# Designing an antibody Fv against a bacterial stress-response A/B barrel domain-containing protein

Target sequence: MFIHSVYFWLKPALSAQDHQTFLEGIASLTEIETVAHGYWGKPAATDRPIIEKGYSYGLVLVFKDQEAHDAYQVDPVHDLFRERCSPFWNRVTIFDTVQEA

Starting Fv, numbered sequentially along each chain: VH: QLQLQESGPGLVKPSETLTLTCTVSGGSIDSWNSYWVWIRQPPGKGLEWIGHILYGVKPKYNPSLKSRVTVSVDTSKNQFSLKLNSVAATDTALYYCARQLVIKSIQPIDIWGQGTLVTVSS VL: QSALTQPASVSGSPGQSITISCTGTSSDIGGLYYVSWYQQHPGKAPELMIYKVSKRPSGVSDRFSGSKSGNTASLTISGLQAEDEADYYCSSYLEFGIVVFGGGTKLTVL

Predicted complex (target, then binder):
């Protein structure tokens, strides 16, 4: 399996409308056909020093393989998300992990 | 039911500006996932994509026309418009407005207006 | 922008199957981008017949099927009927909603 984990630091003064647009956008990514499983949400209420809690939202997408991930990257919904929502964040961090056999 | 209707002049003189408007009913121009599209078809010829607009995003245009074309939105009237500058006889065509929907990995042009014929003649 | 290449015309008899080709490049049809097919009867707007290479909208007959291999997409119409006589356009959807059309194919039912 290919696991695509994305963490967004949103701009601090987003309007309520822009914030709602971001939520619609991130949710739509989980519905892309080649996504096997998709999850998104806010940082959990955990406070160990090693835990990164500075992001606004996290997104975790599970793909069958790299080919499914590559199809996601060029999917029209992914393009729509980039066009509408990329102005809303200061920072994005991505971790791509391949499951060990 | 979403419907699109073109309006504008049927006759335009060479070197002038063509302006067409598409009225959207049964849906909203500021839809999150719709491209609002202009397409033309010269008499007896094929379809040519002119350009589109996604609400909140800069329009995109066919490179062959980009120097002369502008697409814009008027949310108060639920309309989008085409301006084509410096028209010539080769701009004579049937002009369509259309909706291109992006849902669940689909990107079809699924709704078309009836089309409006524009003739460029002196 | 490169145009997609279609034959100018094809013909068939009622009940036959015909195939219309649409050839592009590795930058459009040959890539991961989706292909659609439109039917246009005289005096009418185009109508979507096939999207996402091979899927049919609700209300389109299963006599219409689509496929893609390499840089070529194909529309196949089985059980040809007189009502199928029309112009057919392929399109490739590129990134950010950009669209390229084929030149069109006139289908004649003999």
């Amino acid at each position: 399996m290919f696991i695509h984990s994305v963490y967004f630091w949103l701009k601090p003064a987003l309007s309520a409308q822009d914030h709602q647009t971001f939520l619609e956008g991130i949710a739509s990514l989980t519905e892309i056909e080649t996504v096997a499983h998709g999850y998104w949400g806010k940082p959990a209420a955990t406070d160990r020093p090693i835990i990164e809690k500075g992001y606004s939202y996290g997104l975790v997408l599970v793909f069958k393989d790299q080919e499914a991930h590559d199809a996601y990257q060029v999917d029209p919904v992914h393009d729509l998300f980039r066009e509408r929502c990329s102005p809303f964040w200061n920072r994005v961090t991505i971790f791509d992990t391949v499951q060990e056999a | 039911q979403l419907q699109l209707q073109e309006s504008g002049p049927g006759l335009v003189k060479p070197s002038e500006t063509l302006t067409l408007t598409c009225t959207v009913s049964g849906g909203s121009i500021d839809s999150w996932n719709s491209y609002w599209v202009w397409i033309r078809q010269p008499p007896g010829k094929g379809l040519e994509w002119i350009g589109h607009i996604l609400y909140g995003v800069k329009p995109k245009y066919n490179p062959s026309l980009k120097s002369r074309v502008t697409v814009s939105v008027d949310t108060s009237k639920n309309q989008f418009s085409l301006k084509l500058n410096s028209v010539a006889a080769t701009d004579t065509a049937l002009y369509y407005c259309a909706r291109q929907l992006v849902i669940k990995s689909i990107q079809p042009i699924d709704i078309w207006g009836q089309g409006t014929l524009v003739t460029v003649s002196s | 922008q490169s145009a997609l290449t279609q034959p100018a015309s094809v013909s068939g008899s009622p009940g036959q199957s015909i195939t219309i080709s649409c050839t592009g490049t590795s930058s459009d049809i040959g890539g991961l981008y989706y292909v659609s097919w439109y039917q246009q009867h005289p005096g009418k707007a185009p109508e979507l017949m096939i999207y996402k290479v091979s899927k049919r909208p609700s209300g389109v007959s299963d006599r219409f099927s689509g496929s893609k291999s390499g840089n070529t997409a194909s529309l196949t119409i089985s059980g040809l009927q007189a009502e199928d006589e029309a112009d057919y356009y392929c399109s490739s959807y590129l990134e950010f909603g950009i669209v390229v059309f084929g030149g069109g194919t006139k289908l004649t039912v003999l």

Every structure and outcome here comes from computation, not from measurement.

## The heavy-chain loops and light-chain CDR3

Heavy-chain Val57 rests against target Glu83 and Arg84, while heavy-chain Ile106 has no stable contact. Which way does binding move with Val57Ser and Ile106Lys? Predicted binding falls. No reliable pose emerges, and either mutation could be responsible.

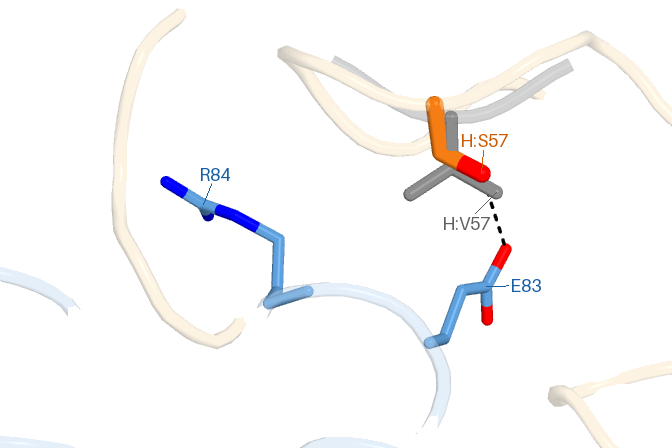
Heavy-chain Val57Ser beside target Glu83 and Arg84, with the old side chain gray, the new one orange and target residues blue. These views use one predicted model apiece and draw its polar contacts as dashes; a bond that most other predictions lack is treated as absent in the text.

Heavy-chain Leu54 touches target Leu80, Glu83 and Arg84; light-chain Phe96 touches Asp79, Arg82 and Glu83, with a backbone hydrogen bond to Asp79. What would you expect from Leu54Tyr with Phe96Arg? Expect much weaker binding. The pose is uncertain, but added bulk or buried charge could disturb this patch.

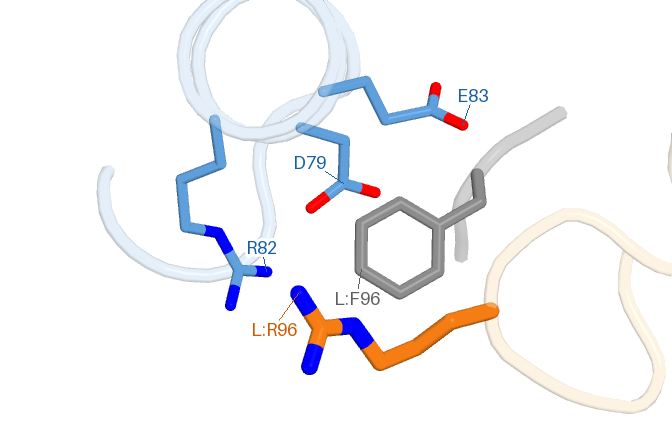
Light-chain Phe96Arg, overlaid on the earlier pose, near target Asp79, Arg82 and Glu83.

Heavy-chain Ser105 hydrogen-bonds to target Asp75 and the backbone of Glu33. Does Ser105His bind more or less avidly? Far less, the prediction says. With no trustworthy pose, we can only infer that a ring fits poorly where a small hydroxyl sat.

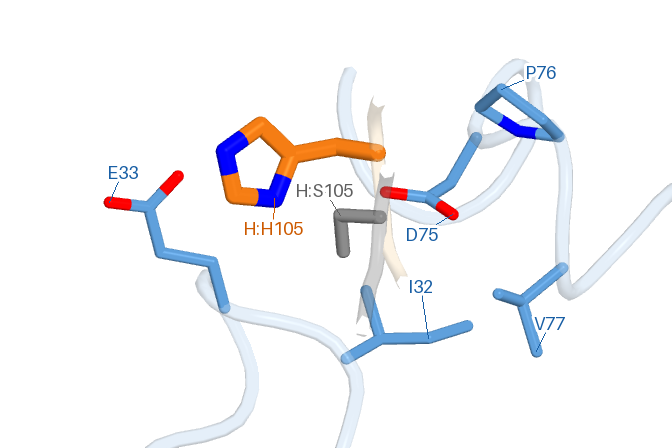
Heavy-chain Ser105His near target Glu33 and Asp75.

Heavy-chain Trp32 lies against target Gly25, Ser28, Leu80 and Arg84, and light-chain Glu95 grazes Asp79. How does Trp32Tyr with Glu95Tyr compare with the current lead? It is predicted to bind far more weakly. Its placement is unresolved, and the two effects cannot be separated.

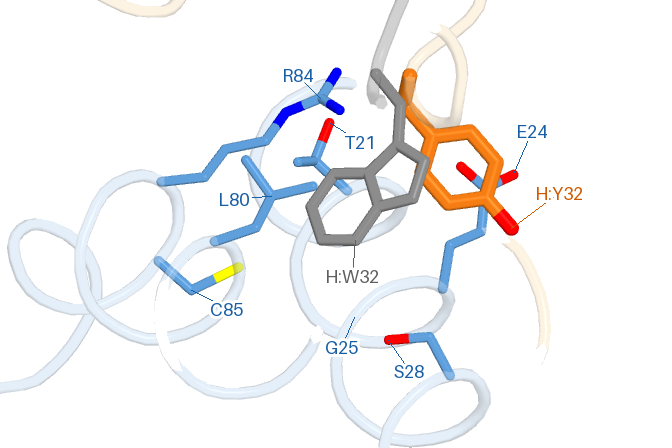
Heavy-chain Trp32Tyr near target Gly25, Ser28, Leu80 and Arg84.

Which way does heavy-chain Val57Thr alone, at the contact with target Glu83 and Arg84, send binding? Downward, in the prediction. The pose is unreliable, but threonine nearly matches valine in shape, suggesting that this spot prefers a nonpolar surface.

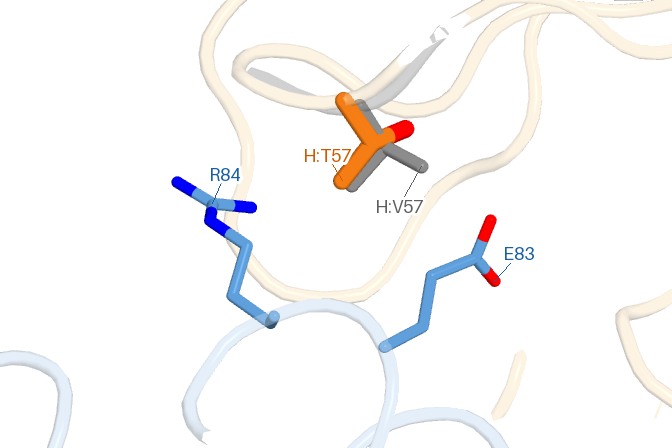
Heavy-chain Val57Thr beside target Glu83 and Arg84.

Heavy-chain Ile106 still lacks a steady partner, and light-chain Glu95 only brushes target Asp79. What should Ile106Ser with Glu95Lys do? Expect stronger binding; this candidate becomes the current lead. Ser106 grazes target Pro76 and Lys95 forms a salt bridge with Asp79, although light-chain Tyr34 loses Pro76 and light-chain Phe96 loses Arg82. Turning repulsion into attraction is a plausible explanation, but neither mutation is tested alone.

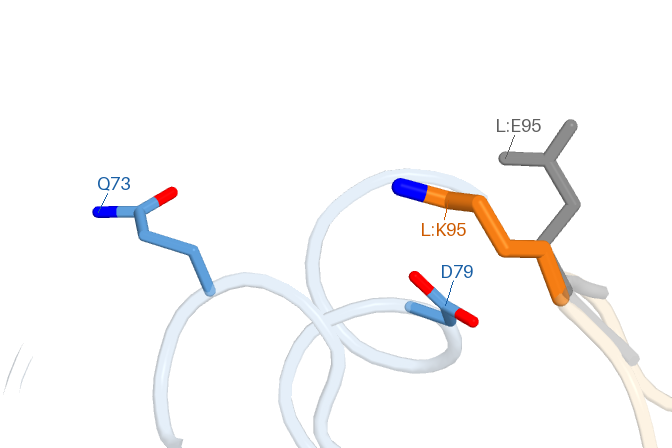
Light-chain Glu95Lys near target Gln73 and Asp79.

In this new background, heavy-chain Ser105 still bonds to target Glu33 and Asp75. Does Ser105His now bind more or less avidly? Again far less, by prediction, and without a dependable pose. The difficulty seems to lie with histidine at this site.

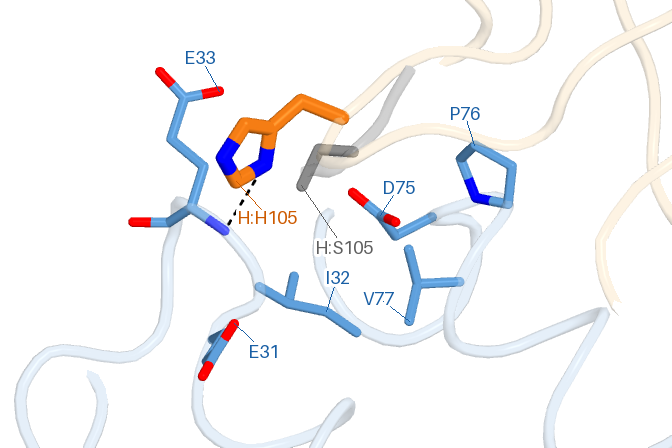
Heavy-chain Ser105His near target Glu31, Glu33 and Asp75.

## Heavy-chain CDR1 and the surface around target Arg84

Heavy-chain Ser31 makes a backbone hydrogen bond to target Arg84, and heavy-chain Asn33 just reaches Leu80. How does Ser31Asp with Asn33Trp compare? Modelled binding is about the same, so neither is kept. The backbone bond survives, Trp33 meets target Val77 and Leu80, and the light chain gains contacts with Asp70 and Val74. Extra contact need not mean a better design.

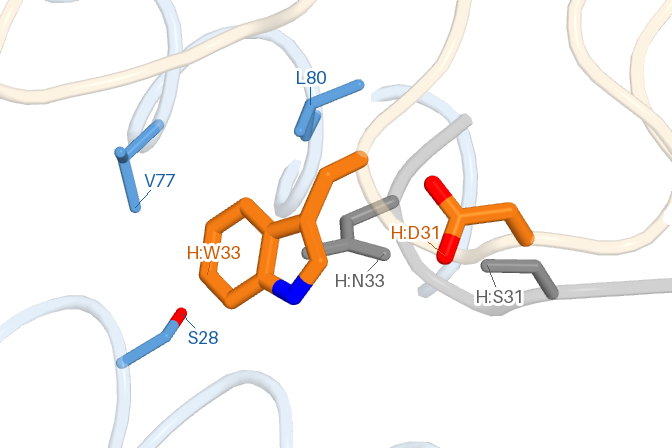
Heavy-chain Asn33Trp and Ser31Asp with target Ser28, Val77 and Leu80.

Heavy-chain Trp32 now touches target Thr21, Gly25, Leu80, Phe81, Arg84 and Cys85. Which way does binding move with Trp32Tyr alone? Predicted binding improves, and the mutation is kept. Tyr32 retains the backbone bond to target Arg84, gives up Phe81 and Cys85, and gains Glu24; light-chain Phe96 loses its bond to Asp79. A smaller ring with a hydroxyl may suit this partly polar surface. The earlier loss with this mutation therefore probably reflects light-chain Glu95Tyr or the different background.

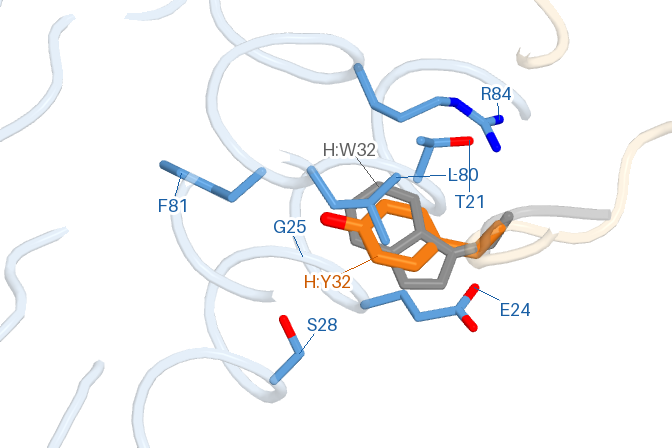
Heavy-chain Trp32Tyr near target Thr21, Glu24, Leu80 and Arg84.

Heavy-chain Tyr55 makes a backbone hydrogen bond to target Arg84, while light-chain Phe96 leans on Asp79 and Glu83. What would you expect from Tyr55Met with Phe96Gly? Probably stronger binding, the prediction says, and both join the current lead. Met55 keeps the bond and also nestles against target Arg84, while Gly96 restores the backbone bond to Asp79. Flexibility at either site might allow a closer fit.

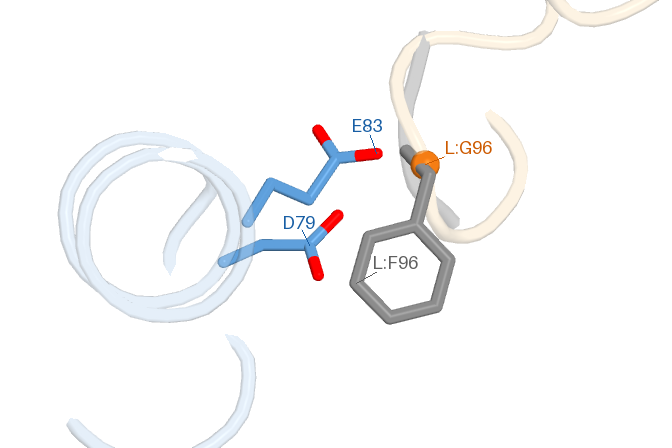
Light-chain Phe96Gly beside target Asp79 and Glu83.

Heavy-chain Tyr32 spans target Thr21, Glu24, Gly25, Leu80 and Arg84, and heavy-chain Lys60 forms a salt bridge with Glu83. How does Tyr32His with Lys60Tyr compare? It is predicted to bind far more weakly. No clear pose results; removing the positive charge, shrinking the ring at 32, or both could be the cause.

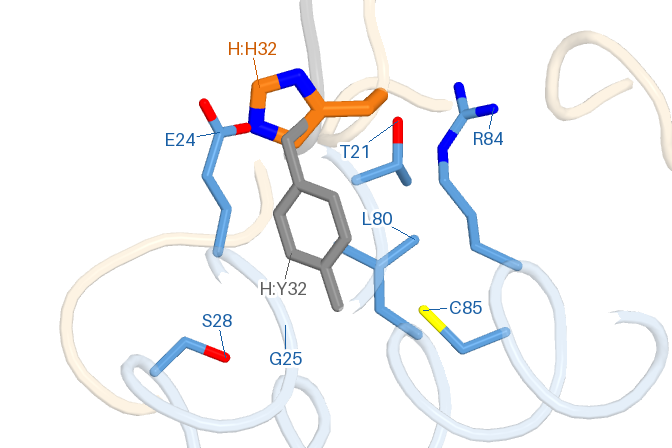
Heavy-chain Tyr32His near target Thr21, Glu24, Leu80 and Arg84.

## Around target Glu33, Asp75 and Pro76

Light-chain Lys52 forms a salt bridge with target Glu33, and light-chain Tyr93 skims Pro76. After Lys52Leu and Tyr93Leu, is binding more or less avid? Far less, as modelled. Leu52 hardly reaches target Glu33, Leu93 has no lasting contact, and light-chain Gly96 loses its bond to Asp79. The missing salt bridge is a likely contributor, though it is not isolated.

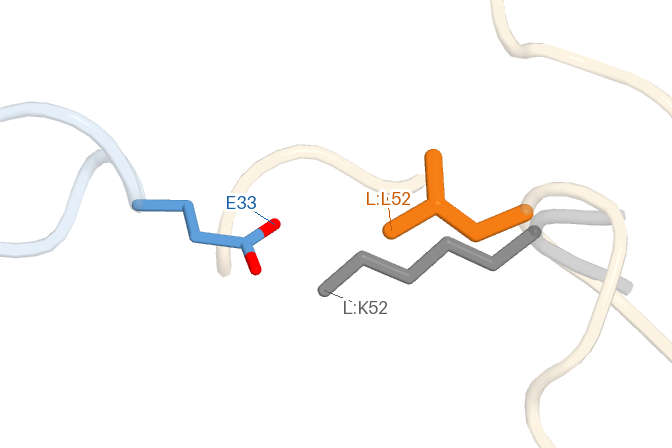
Light-chain Lys52Leu beside target Glu33.

Heavy-chain Met55 lies along target Arg84, and heavy-chain Ser105 hydrogen-bonds to Glu33 and Asp75. Which way do Met55Trp and Ser105Arg move binding? Sharply downward, by prediction. Both keep their backbone bonds, but Trp55 loses the packing. Arg105 gains a salt bridge to target Glu33 as light-chain Lys52 loses its own, so it may merely displace one partner while sacrificing serine's hydroxyl bonds.

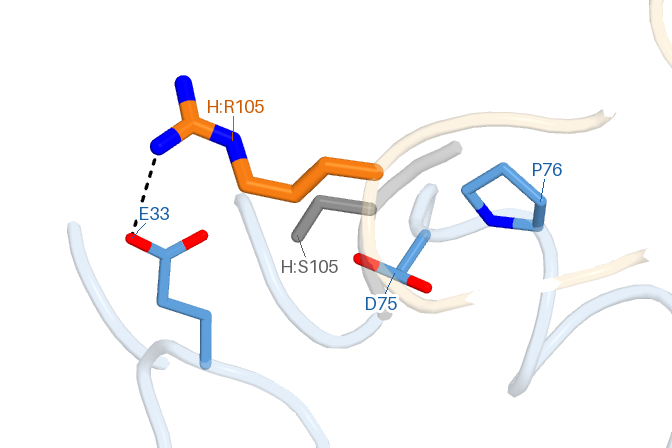
Heavy-chain Ser105Arg near target Glu33, Asp75 and Pro76.

Heavy-chain Asp30 hydrogen-bonds to target Gln17, and heavy-chain Gln107 rests on Pro76. What would you expect from Asp30Ala with Gln107Asn? Expect roughly unchanged binding; the current lead stays. Ala30 only brushes target Arg84, Asn107 still meets Pro76, and heavy-chain Ser105 adds packing against Glu33. The bond to Gln17 appears dispensable, unless its loss is offset.

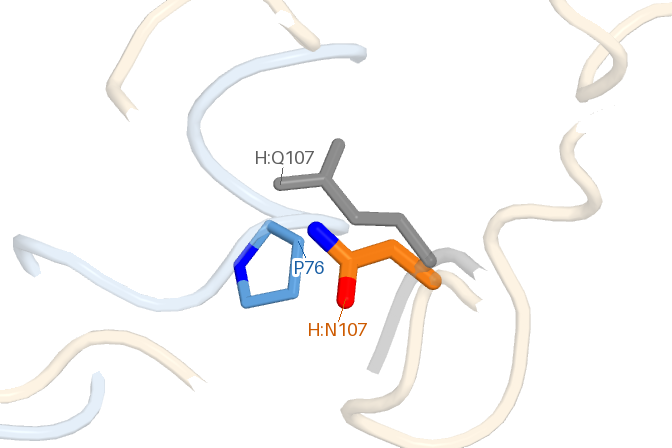
Heavy-chain Gln107Asn beside target Pro76.

Heavy-chain Ser105Val puts a small nonpolar side chain where serine bonds to target Glu33 and Asp75. Is binding more or less avid? Far less, the computation suggests. Valine touches Glu33 and keeps the backbone bond to Asp75, but its side chain cannot hydrogen-bond. Together with histidine and arginine, this points to a need for a compact hydroxyl.

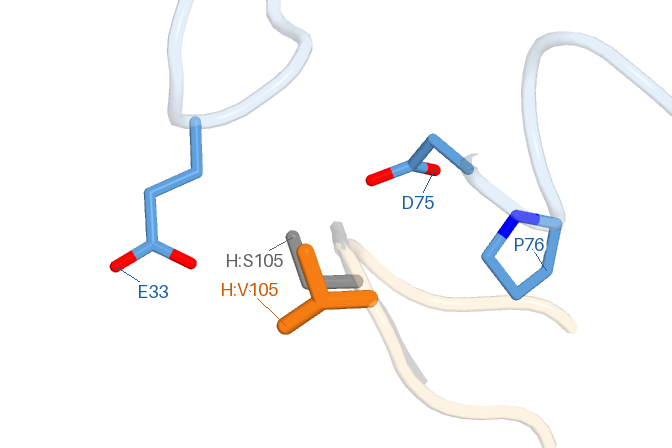
Heavy-chain Ser105Val near target Glu33, Asp75 and Pro76.

Next door, heavy-chain Ser106 makes only glancing contact with target Pro76. How does Ser106Thr compare? It is predicted to bind much as the current lead does, and is not kept. Threonine's contact is equally slight, suggesting a tolerant position. Light-chain Lys95 no longer sits near the like-charged target Arg82, with no evident benefit.

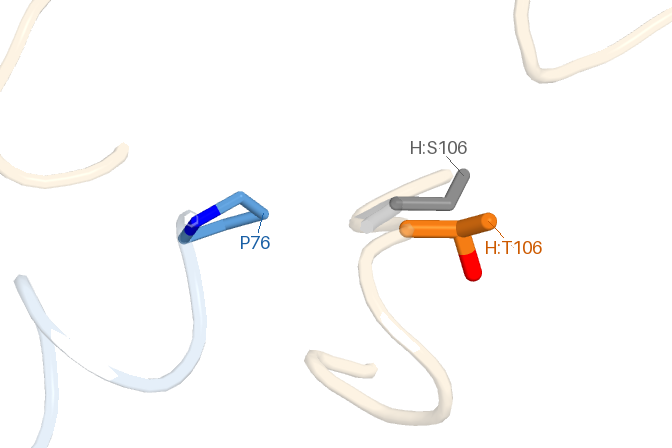
Heavy-chain Ser106Thr beside target Pro76.

## Between the target helices at Glu24 and Arg84

Heavy-chain Tyr32 contacts target Thr21, Glu24, Gly25, Leu80 and Arg84. Which way does the reversal Tyr32Trp move binding? Predicted binding deteriorates. Tryptophan gains target Cys85 but loses Glu24, and light-chain Gly96 loses its bond to Asp79. This supports the inference that tyrosine fits better here.

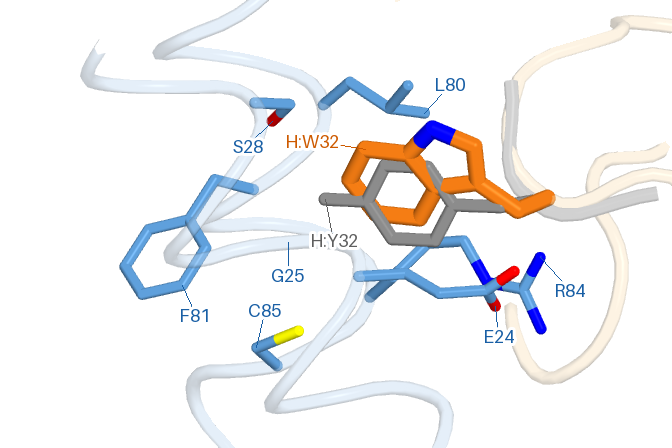
Heavy-chain Tyr32Trp near target Glu24, Leu80, Arg84 and Cys85.

Heavy-chain Tyr32 has those same contacts, and heavy-chain Met55 adjoins target Arg84. What would you expect from Tyr32Trp with Met55Tyr? Expect weaker binding. Trp32 keeps target Glu24 this time and adds Phe81 and Cys85, while Tyr55 retains both contacts with Arg84. Glu24 contact alone thus cannot explain the preference at 32. Light-chain Gly96 again loses its bond to Asp79, which may contribute.

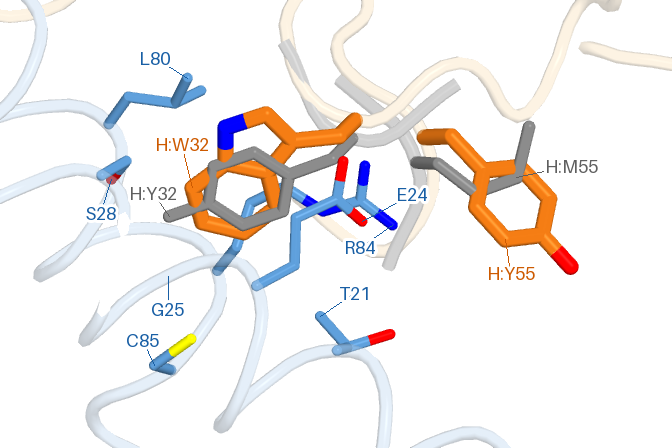
Heavy-chain Tyr32Trp and Met55Tyr near target Glu24, Leu80 and Arg84.

## The whole interface

The best design carries heavy-chain Trp32Tyr, Tyr55Met and Ile106Ser with light-chain Glu95Lys and Phe96Gly. It is predicted to bind far better than the start, with moderate confidence in the modelled interface.

Its sequence: VH: QLQLQESGPGLVKPSETLTLTCTVSGGSIDSYNSYWVWIRQPPGKGLEWIGHILMGVKPKYNPSLKSRVTVSVDTSKNQFSLKLNSVAATDTALYYCARQLVIKSSQPIDIWGQGTLVTVSS VL: QSALTQPASVSGSPGQSITISCTGTSSDIGGLYYVSWYQQHPGKAPELMIYKVSKRPSGVSDRFSGSKSGNTASLTISGLQAEDEADYYCSSYLKGGIVVFGGGTKLTVL

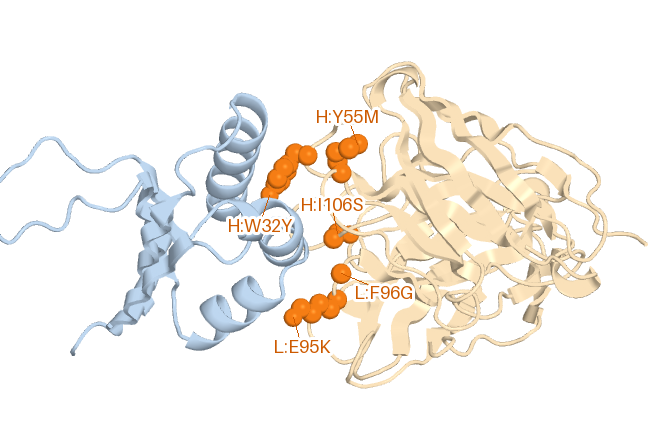
The final complex, with the target pale blue, the binder pale orange and mutated side chains as orange spheres.

So what does this target want? The predictions favor well-placed partners for its acidic residues. The clearest is the small hydroxyl of heavy-chain Ser105, between target Glu33 and Asp75. They also favor lysines at light-chain 52, light-chain 95 and heavy-chain 60, facing target Glu33, Asp79 and Glu83 respectively, although that evidence comes from paired mutations.

Around target Leu80, Glu83 and Arg84, they favor tyrosine at heavy-chain 32 and nonpolar valine at 57. Less certainly, they support heavy-chain Leu54 and Met55 for packing, and light-chain Gly96 with its backbone bond to target Asp79. Heavy-chain 30, 31, 33, 106 and 107 appear more forgiving.

The predictions argue against bulky or nonpolar replacements at heavy-chain 105, polar ones at heavy-chain 57, removing the lysine salt bridges, and assuming that a larger side chain with more contacts will help.